Shaping a nanobody against a DUF1905 protein

A loop tryptophan is the most distinctive residue of this site on the target, a DUF1905 domain-containing protein from Actinomycetes. It shares the surface with a methionine, two phenylalanines and several basic side chains.

Target sequence: MPTFTAEIHRFPGPGGWHYVPVPPETADHFAPGMTRVAARIGATHWATSLLPKGDGTRFLALKAAVRKSEGLHEGDVVTVELEPGHRGG

Starting nanobody: EVQLVESGGGLVQPGGSLRLSCAASGGTISTDVVGWFRQAPGKEREFVAAIIIPVGGTAYADSVKGRFTISADNSKNTAYLQMNSLKPEDTAVYYCAKIDPDSDYDWGQGTLVTVSS

Computed backbone of the complex, before any changes:
Amino acid sequence: MPTFTAEIHRFPGPGGWHYVPVPPETADHFAPGMTRVAARIGATHWATSLLPKGDGTRFLALKAAVRKSEGLHEGDVVTVELEPGHRGG
Amino acid sequence: EVQLVESGGGLVQPGGSLRLSCAASGGTISTDVVGWFRQAPGKEREFVAAIIIPVGGTAYADSVKGRFTISADNSKNTAYLQMNSLKPEDTAVYYCAKIDPDSDYDWGQGTLVTVSS
């Protein structure tokens, strides 16, 4: 079960998402491109997708509900656990 | 709630080109990720391409790299998939999806692309 640590960033501009970059060694456990995963930070689990960032890497968006539940802000360092979301289906 | 409508599908010979459109209404796509997926008969829906519209970052499935190009026009609230050098294995129903970190995917109804001689 892949786990990684990353700093929370935010895309610039109105409506910019909070996200964490996913290290290539972790991302390579999952199908390329935009692919569904199950994610966990602390006690919070949610379904989401690995998303292409445009520089050859992928990232994971941190939606507002997750950030509120775990008290997360831009610049925080978090540990994230990923599982396949649709690999068995 | 955003509604997505795909268009531009049709019958085309191998080696041909098509441009698919994904027009959004009821909301803007300018801050979102739009992805294209396809589903051939009897197969699971698979990823084709995505664009992170605020920053212009793109990604493609290996099977379409170099042949397909995703883009967006914020003034028309529309994303596009330019498909060149089409092959019979590209035959599928193509769906666009809007991804919002605070909601589920918003899917279009699909547009059929048939590549056949």

Numbering is sequential along each chain and follows no antibody scheme. All structures and binding outcomes here are computed, with none tested experimentally.

Initially, binder V33 lies against target W17, M34 and L51, and binder F37, F47, I99 and Y105 also gather around target M34. CDR2 meets target F11 and F59, while CDR3 reaches target R36, S49 and K63.

How would A59G + D102Y change the interaction with the target? It is predicted to weaken it. Beforehand, framework A59 rests on target P52, and CDR3 D102 on target K63. Losing a methyl group or an acid beside a lysine could matter, but the variant cannot be placed reliably, so the cause is uncertain.

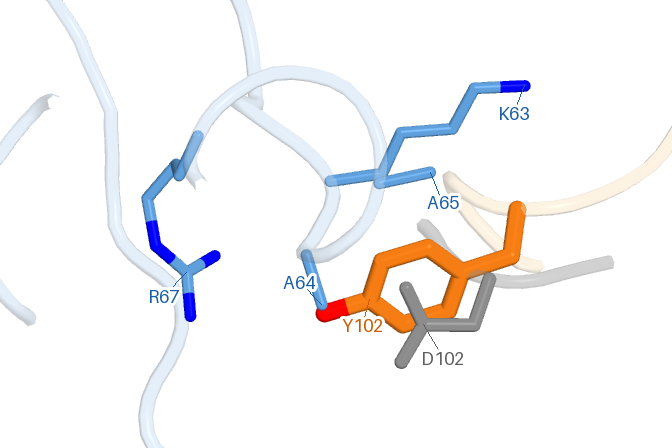
D102Y is shown with the old side chain gray, the new one orange, and target K63, A64, A65 and R67 blue. In every panel, a dashed line is a polar contact in that particular model; the discussion ignores those that don't recur across predictions.

Is I52A + D102I an improvement over the starting nanobody? No, it is a predicted step backward. It shortens the CDR2 side chain touching target F59 and again removes the acid beside target K63. The new arrangement is too uncertain to read, and neither substitution can be blamed alone.

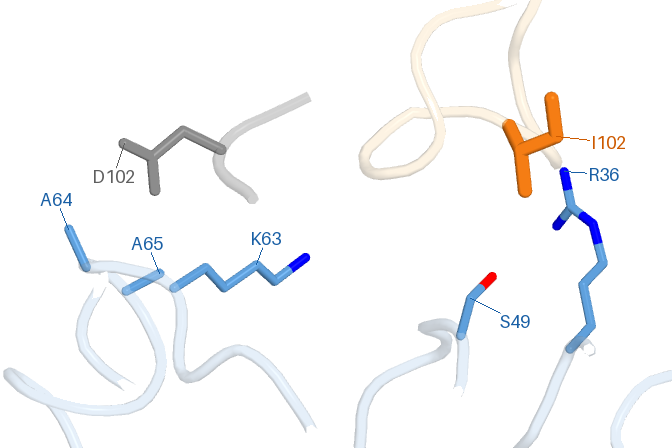
D102I is laid onto the earlier pose, beside target R36, S49 and K63.

Tighter or looser binding after S103D? Tighter, by prediction. In CDR3, S103 has no consistent partner, whereas aspartate forms a salt bridge with target R36. Engaging an idle position probably helps, although the whole binder also shifts: its T31 backbone gains a hydrogen bond to target W17, and its F37 and Y105 leave target M34. This becomes the working design.

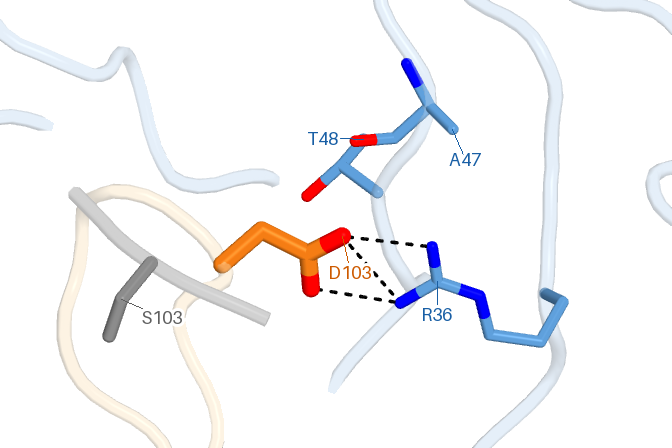
S103D appears with target R36, A47 and T48.

In which direction does G57W + I99V push predicted binding? Upward. In CDR2, a glycine that only grazes the target becomes a tryptophan lying against target F11 and K53. CDR3 position 99 stays marginal, and binder V33 and F37 pick up contact with target M34. The broad ring is the likelier contributor, though it is not tested alone. Both substitutions are kept.

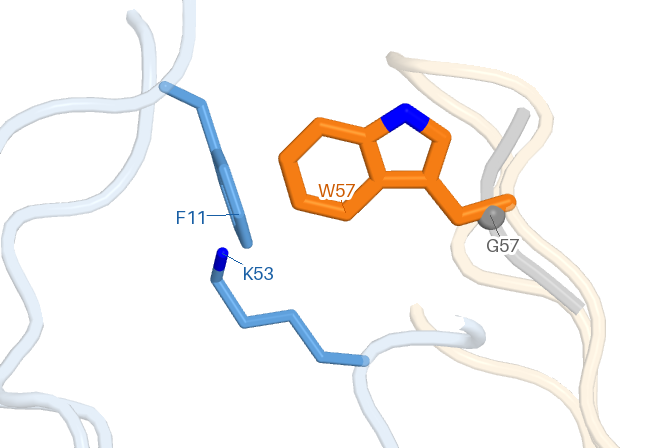
G57W appears with target F11 and K53, the old binder laid onto the new pose.

How would D32P + Y105P change the interaction? It is expected to weaken it greatly. Binder Y105 touches target M34, R36 and S49 and hydrogen-bonds to that serine; proline keeps only the R36 contact. CDR1 position 32 skims target W17 either way. The missing tyrosine is a plausible cause, though either proline could also strain its loop.

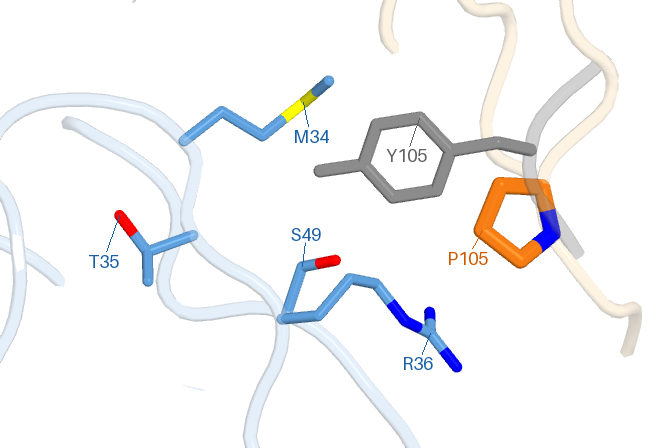
Y105P is shown beside target M34, R36 and S49.

Is D103E an improvement over the working design? No, it is predicted to be on par. Binder D103, which by now hydrogen-bonds to target T48, gives way to a longer acid that only brushes target R36. Binder D104 gains a salt bridge to that arginine, perhaps compensating. D103 stays.

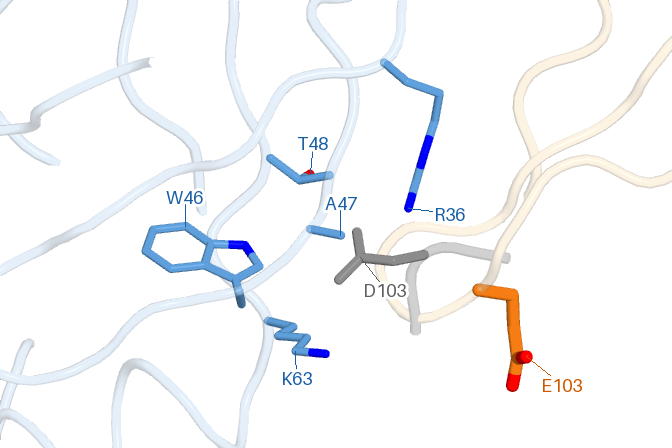
D103E is shown near target R36, T48 and K63.

Tighter or looser after P101M + D103Y? Neither, really, in the model. Binder residue 101 touches target W17 either way. Y103 gives up the hydrogen bond to target T48 but lies along T48, A61 and K63 and bonds to the A61 backbone. Other contacts can apparently stand in for the acid's. Neither substitution is kept.

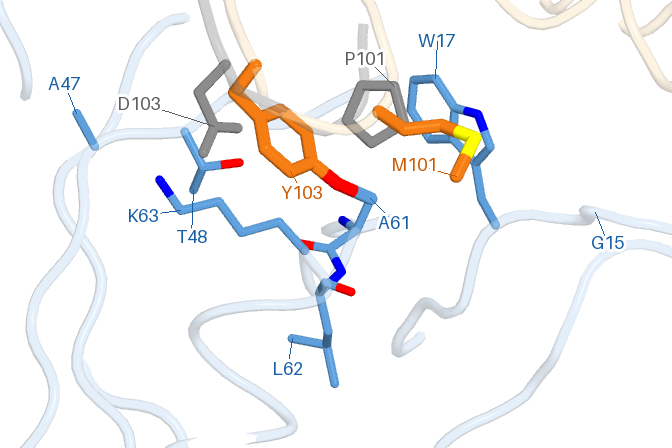
D103Y and P101M appear with target W17, T48, A61 and K63.

Which way does W57L + V99L push predicted binding? Downward. Binder L57 still reaches target K53 but misses F11, and binder I52 loses that phenylalanine too. L99 gains firmer contact with target L51, which seems insufficient to offset the uncovered aromatic surface.

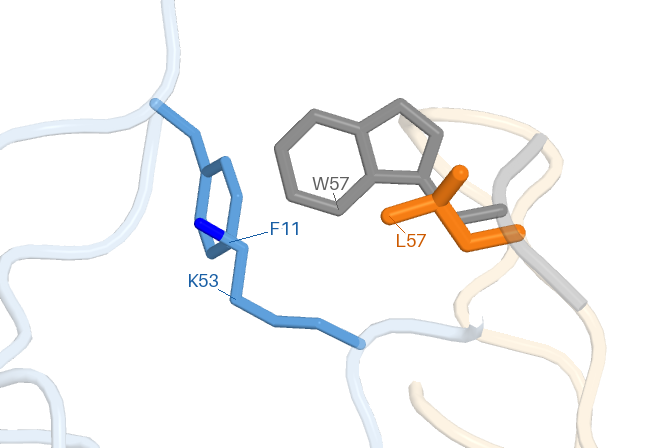
W57L is shown with target F11 and K53.

What would W57T + D102Q do to the interaction? It would weaken it, according to the model. The short threonine loses target F11 and only skims K53 and G54, while binder position 102 remains at the fringe of target K63. This again suggests that the tryptophan matters, though the lost charge may contribute.

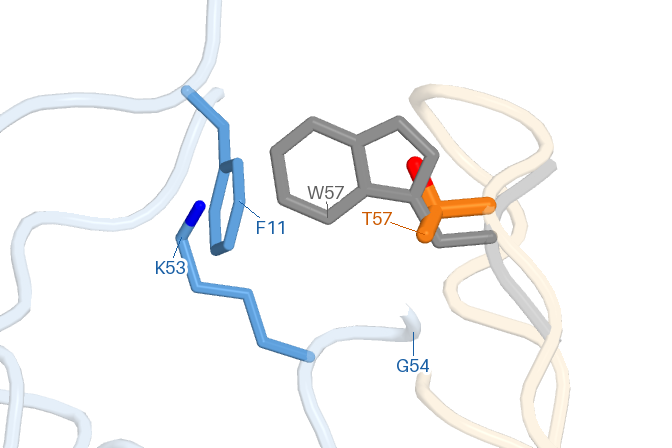
W57T appears beside target F11, K53 and G54.

Does D32Q + I52L improve on the working design? No, predicted binding slips. Binder L52 meets target F11 and F59 as isoleucine does, and position 32 still grazes target W17. These local contacts do not explain the decline. Elsewhere, binder V55 loses target P12 and binder D103 loses target T48, suggesting an altered fit.

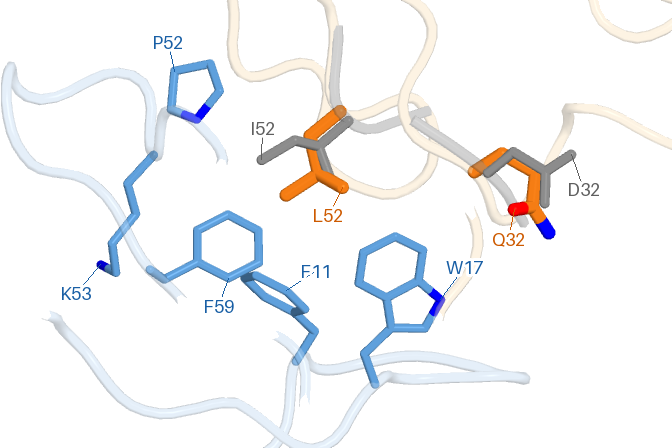
I52L and D32Q are shown with target F11, W17 and F59.

Tighter or looser after A50R + A59Y? Looser is the prediction. Both binder alanines rest on target P52, and A50 also touches target M34. Arginine bonds to the P52 backbone and tyrosine keeps contact with that proline, but binder T31 loses its bond to target W17, and binder V33 leaves target M34 and L51. The added bulk may pry CDR1 away.

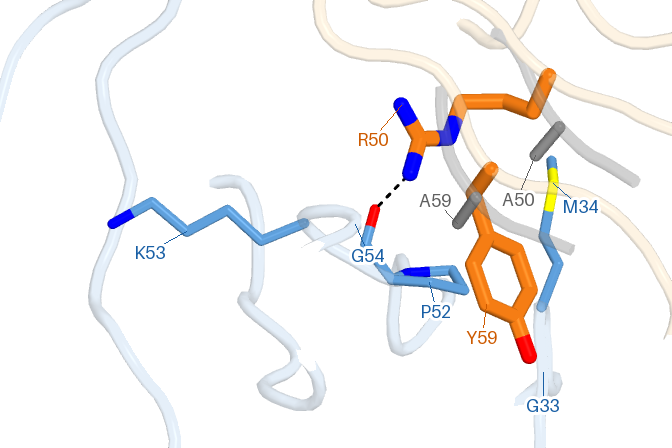
A50R and A59Y appear with target G33, M34 and P52.

In which direction does binder V34Y move modelled binding? Downward. This CDR1 position hardly reaches target M34 with either side chain, so the effect is probably indirect. Despite some new contacts elsewhere, binder T31 loses its hydrogen bond to target W17, and binder I52 and V55 lose target F11 and P12, respectively.

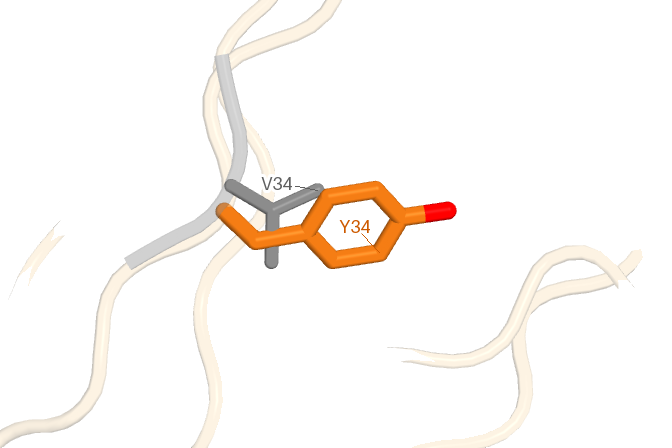
Binder V34Y is shown, with no target residue near enough to draw.

How would T31S change the interaction? It likely wouldn't, by prediction. This CDR1 residue bonds to target W17 through its backbone, which serine supplies equally well. The working design keeps T31.

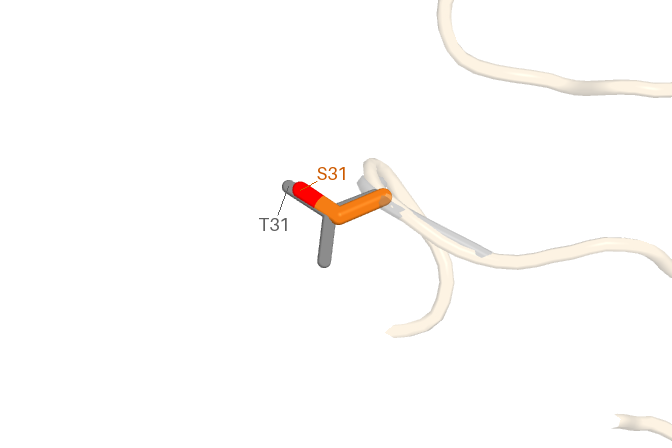
T31S is shown without target residues, as none lies close enough.

Is A50F + D103N an improvement? No, it is a large predicted step backward. Binder F50 adds target L51 to alanine's contacts, but binder V33 loses target M34 and L51, and the T31 backbone bond breaks. N103 also lets go of target T48. The CDR1 losses echo the design with A50R, suggesting crowding at position 50, although the asparagine may share the cost.

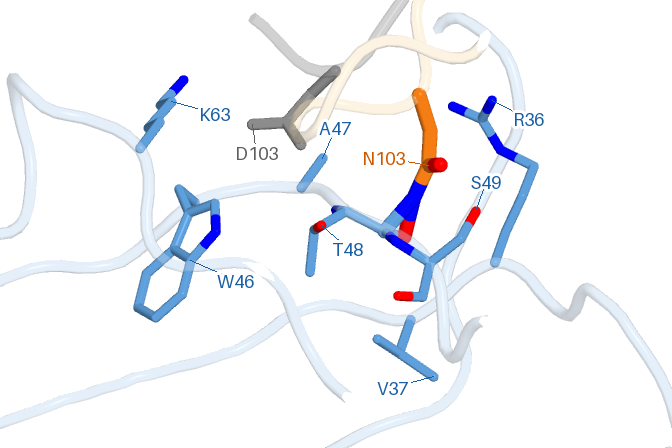
D103N appears with target R36, T48, S49 and K63.

Tighter or looser after P101A + D104N? Much tighter, in the prediction. In CDR3, alanine touches target W17 as proline does, position 104 has no steady partner before or after, and D103 releases target T48. The contacts do not explain the gain. A freer backbone or less repulsion among neighboring acids might let the loop settle. Both substitutions join the working design.

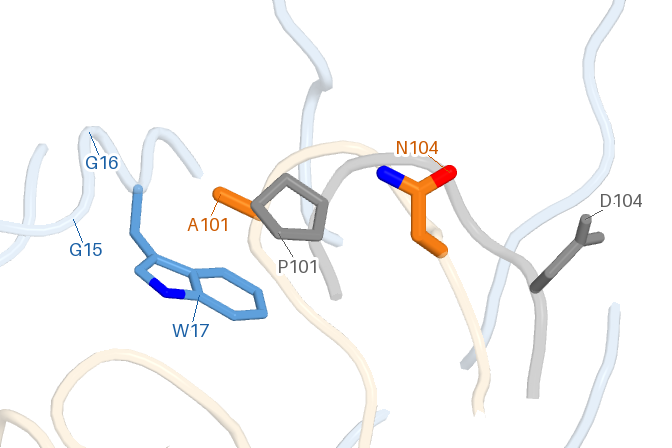
P101A and D104N are shown with target G15, G16 and W17.

Which way does P54V + D100F push predicted binding? Sharply downward. Beforehand, binder P54 only brushes target P14 and W17, and binder D100 brushes the same tryptophan. They may help shape CDR2 and CDR3, but the variant has no dependable placement to confirm that.

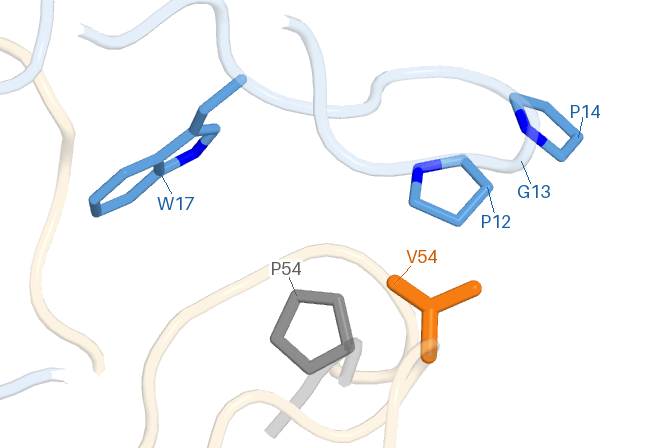
P54V appears near target P12, P14 and W17.

How would Y105R change the interaction? It is predicted to weaken it. The binder's arginine keeps the hydrogen bond to target S49 and adds one to the backbone of target G89. However, it loses target M34 and brings positive charge close to target R36, costs that probably outweigh the extra bond.

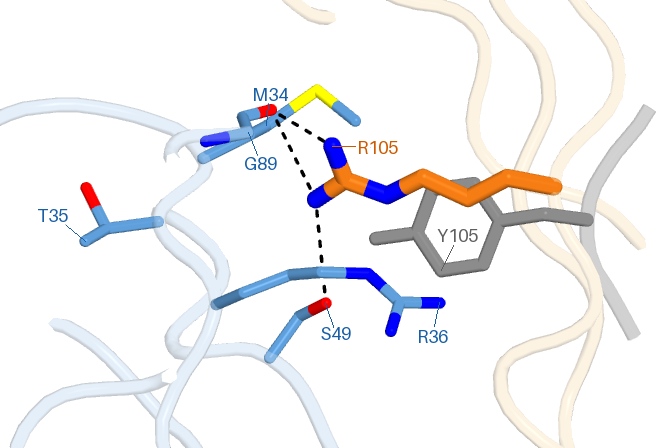
Y105R is shown with target M34, R36, S49 and G89.

The best design overall carries G57W + I99V + P101A + S103D + D104N. It is predicted to bind far better than the start, with a confidently modelled interface.

Final nanobody: EVQLVESGGGLVQPGGSLRLSCAASGGTISTDVVGWFRQAPGKEREFVAAIIIPVGWTAYADSVKGRFTISADNSKNTAYLQMNSLKPEDTAVYYCAKVDADDNYDWGQGTLVTVSS

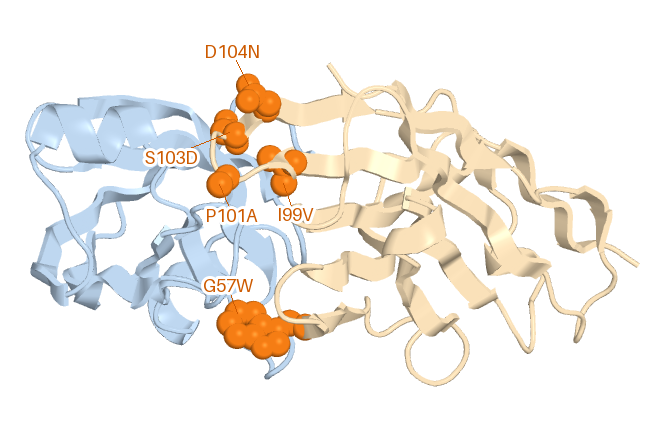
The final complex shows the target in pale blue, the binder in pale orange, and side chains that differ from the start as orange spheres.

The predictions favor a binder that covers this target's nonpolar patches. Binder V33, F37, F47 and Y105 surround target M34, while binder I52, V55 and a large aromatic W57 cover target F11. Target W17 takes a backbone hydrogen bond from binder position 31, where threonine or serine serves, and contact from binder V33 and A101. That alanine is favored together with a neutral N104.

Near target R36, the models prefer tyrosine at binder position 105 and a side chain at 103 that engages the target, such as the final salt-bridging aspartate. They disfavor arginine at binder 105 and tyrosine at binder 34. Paired substitutions also argue, less directly, against bulk at binder 50, prolines at 32 and 105, and replacing I52, P54, D100 or D102, the last of which ends up hydrogen-bonded to the backbone of target A64.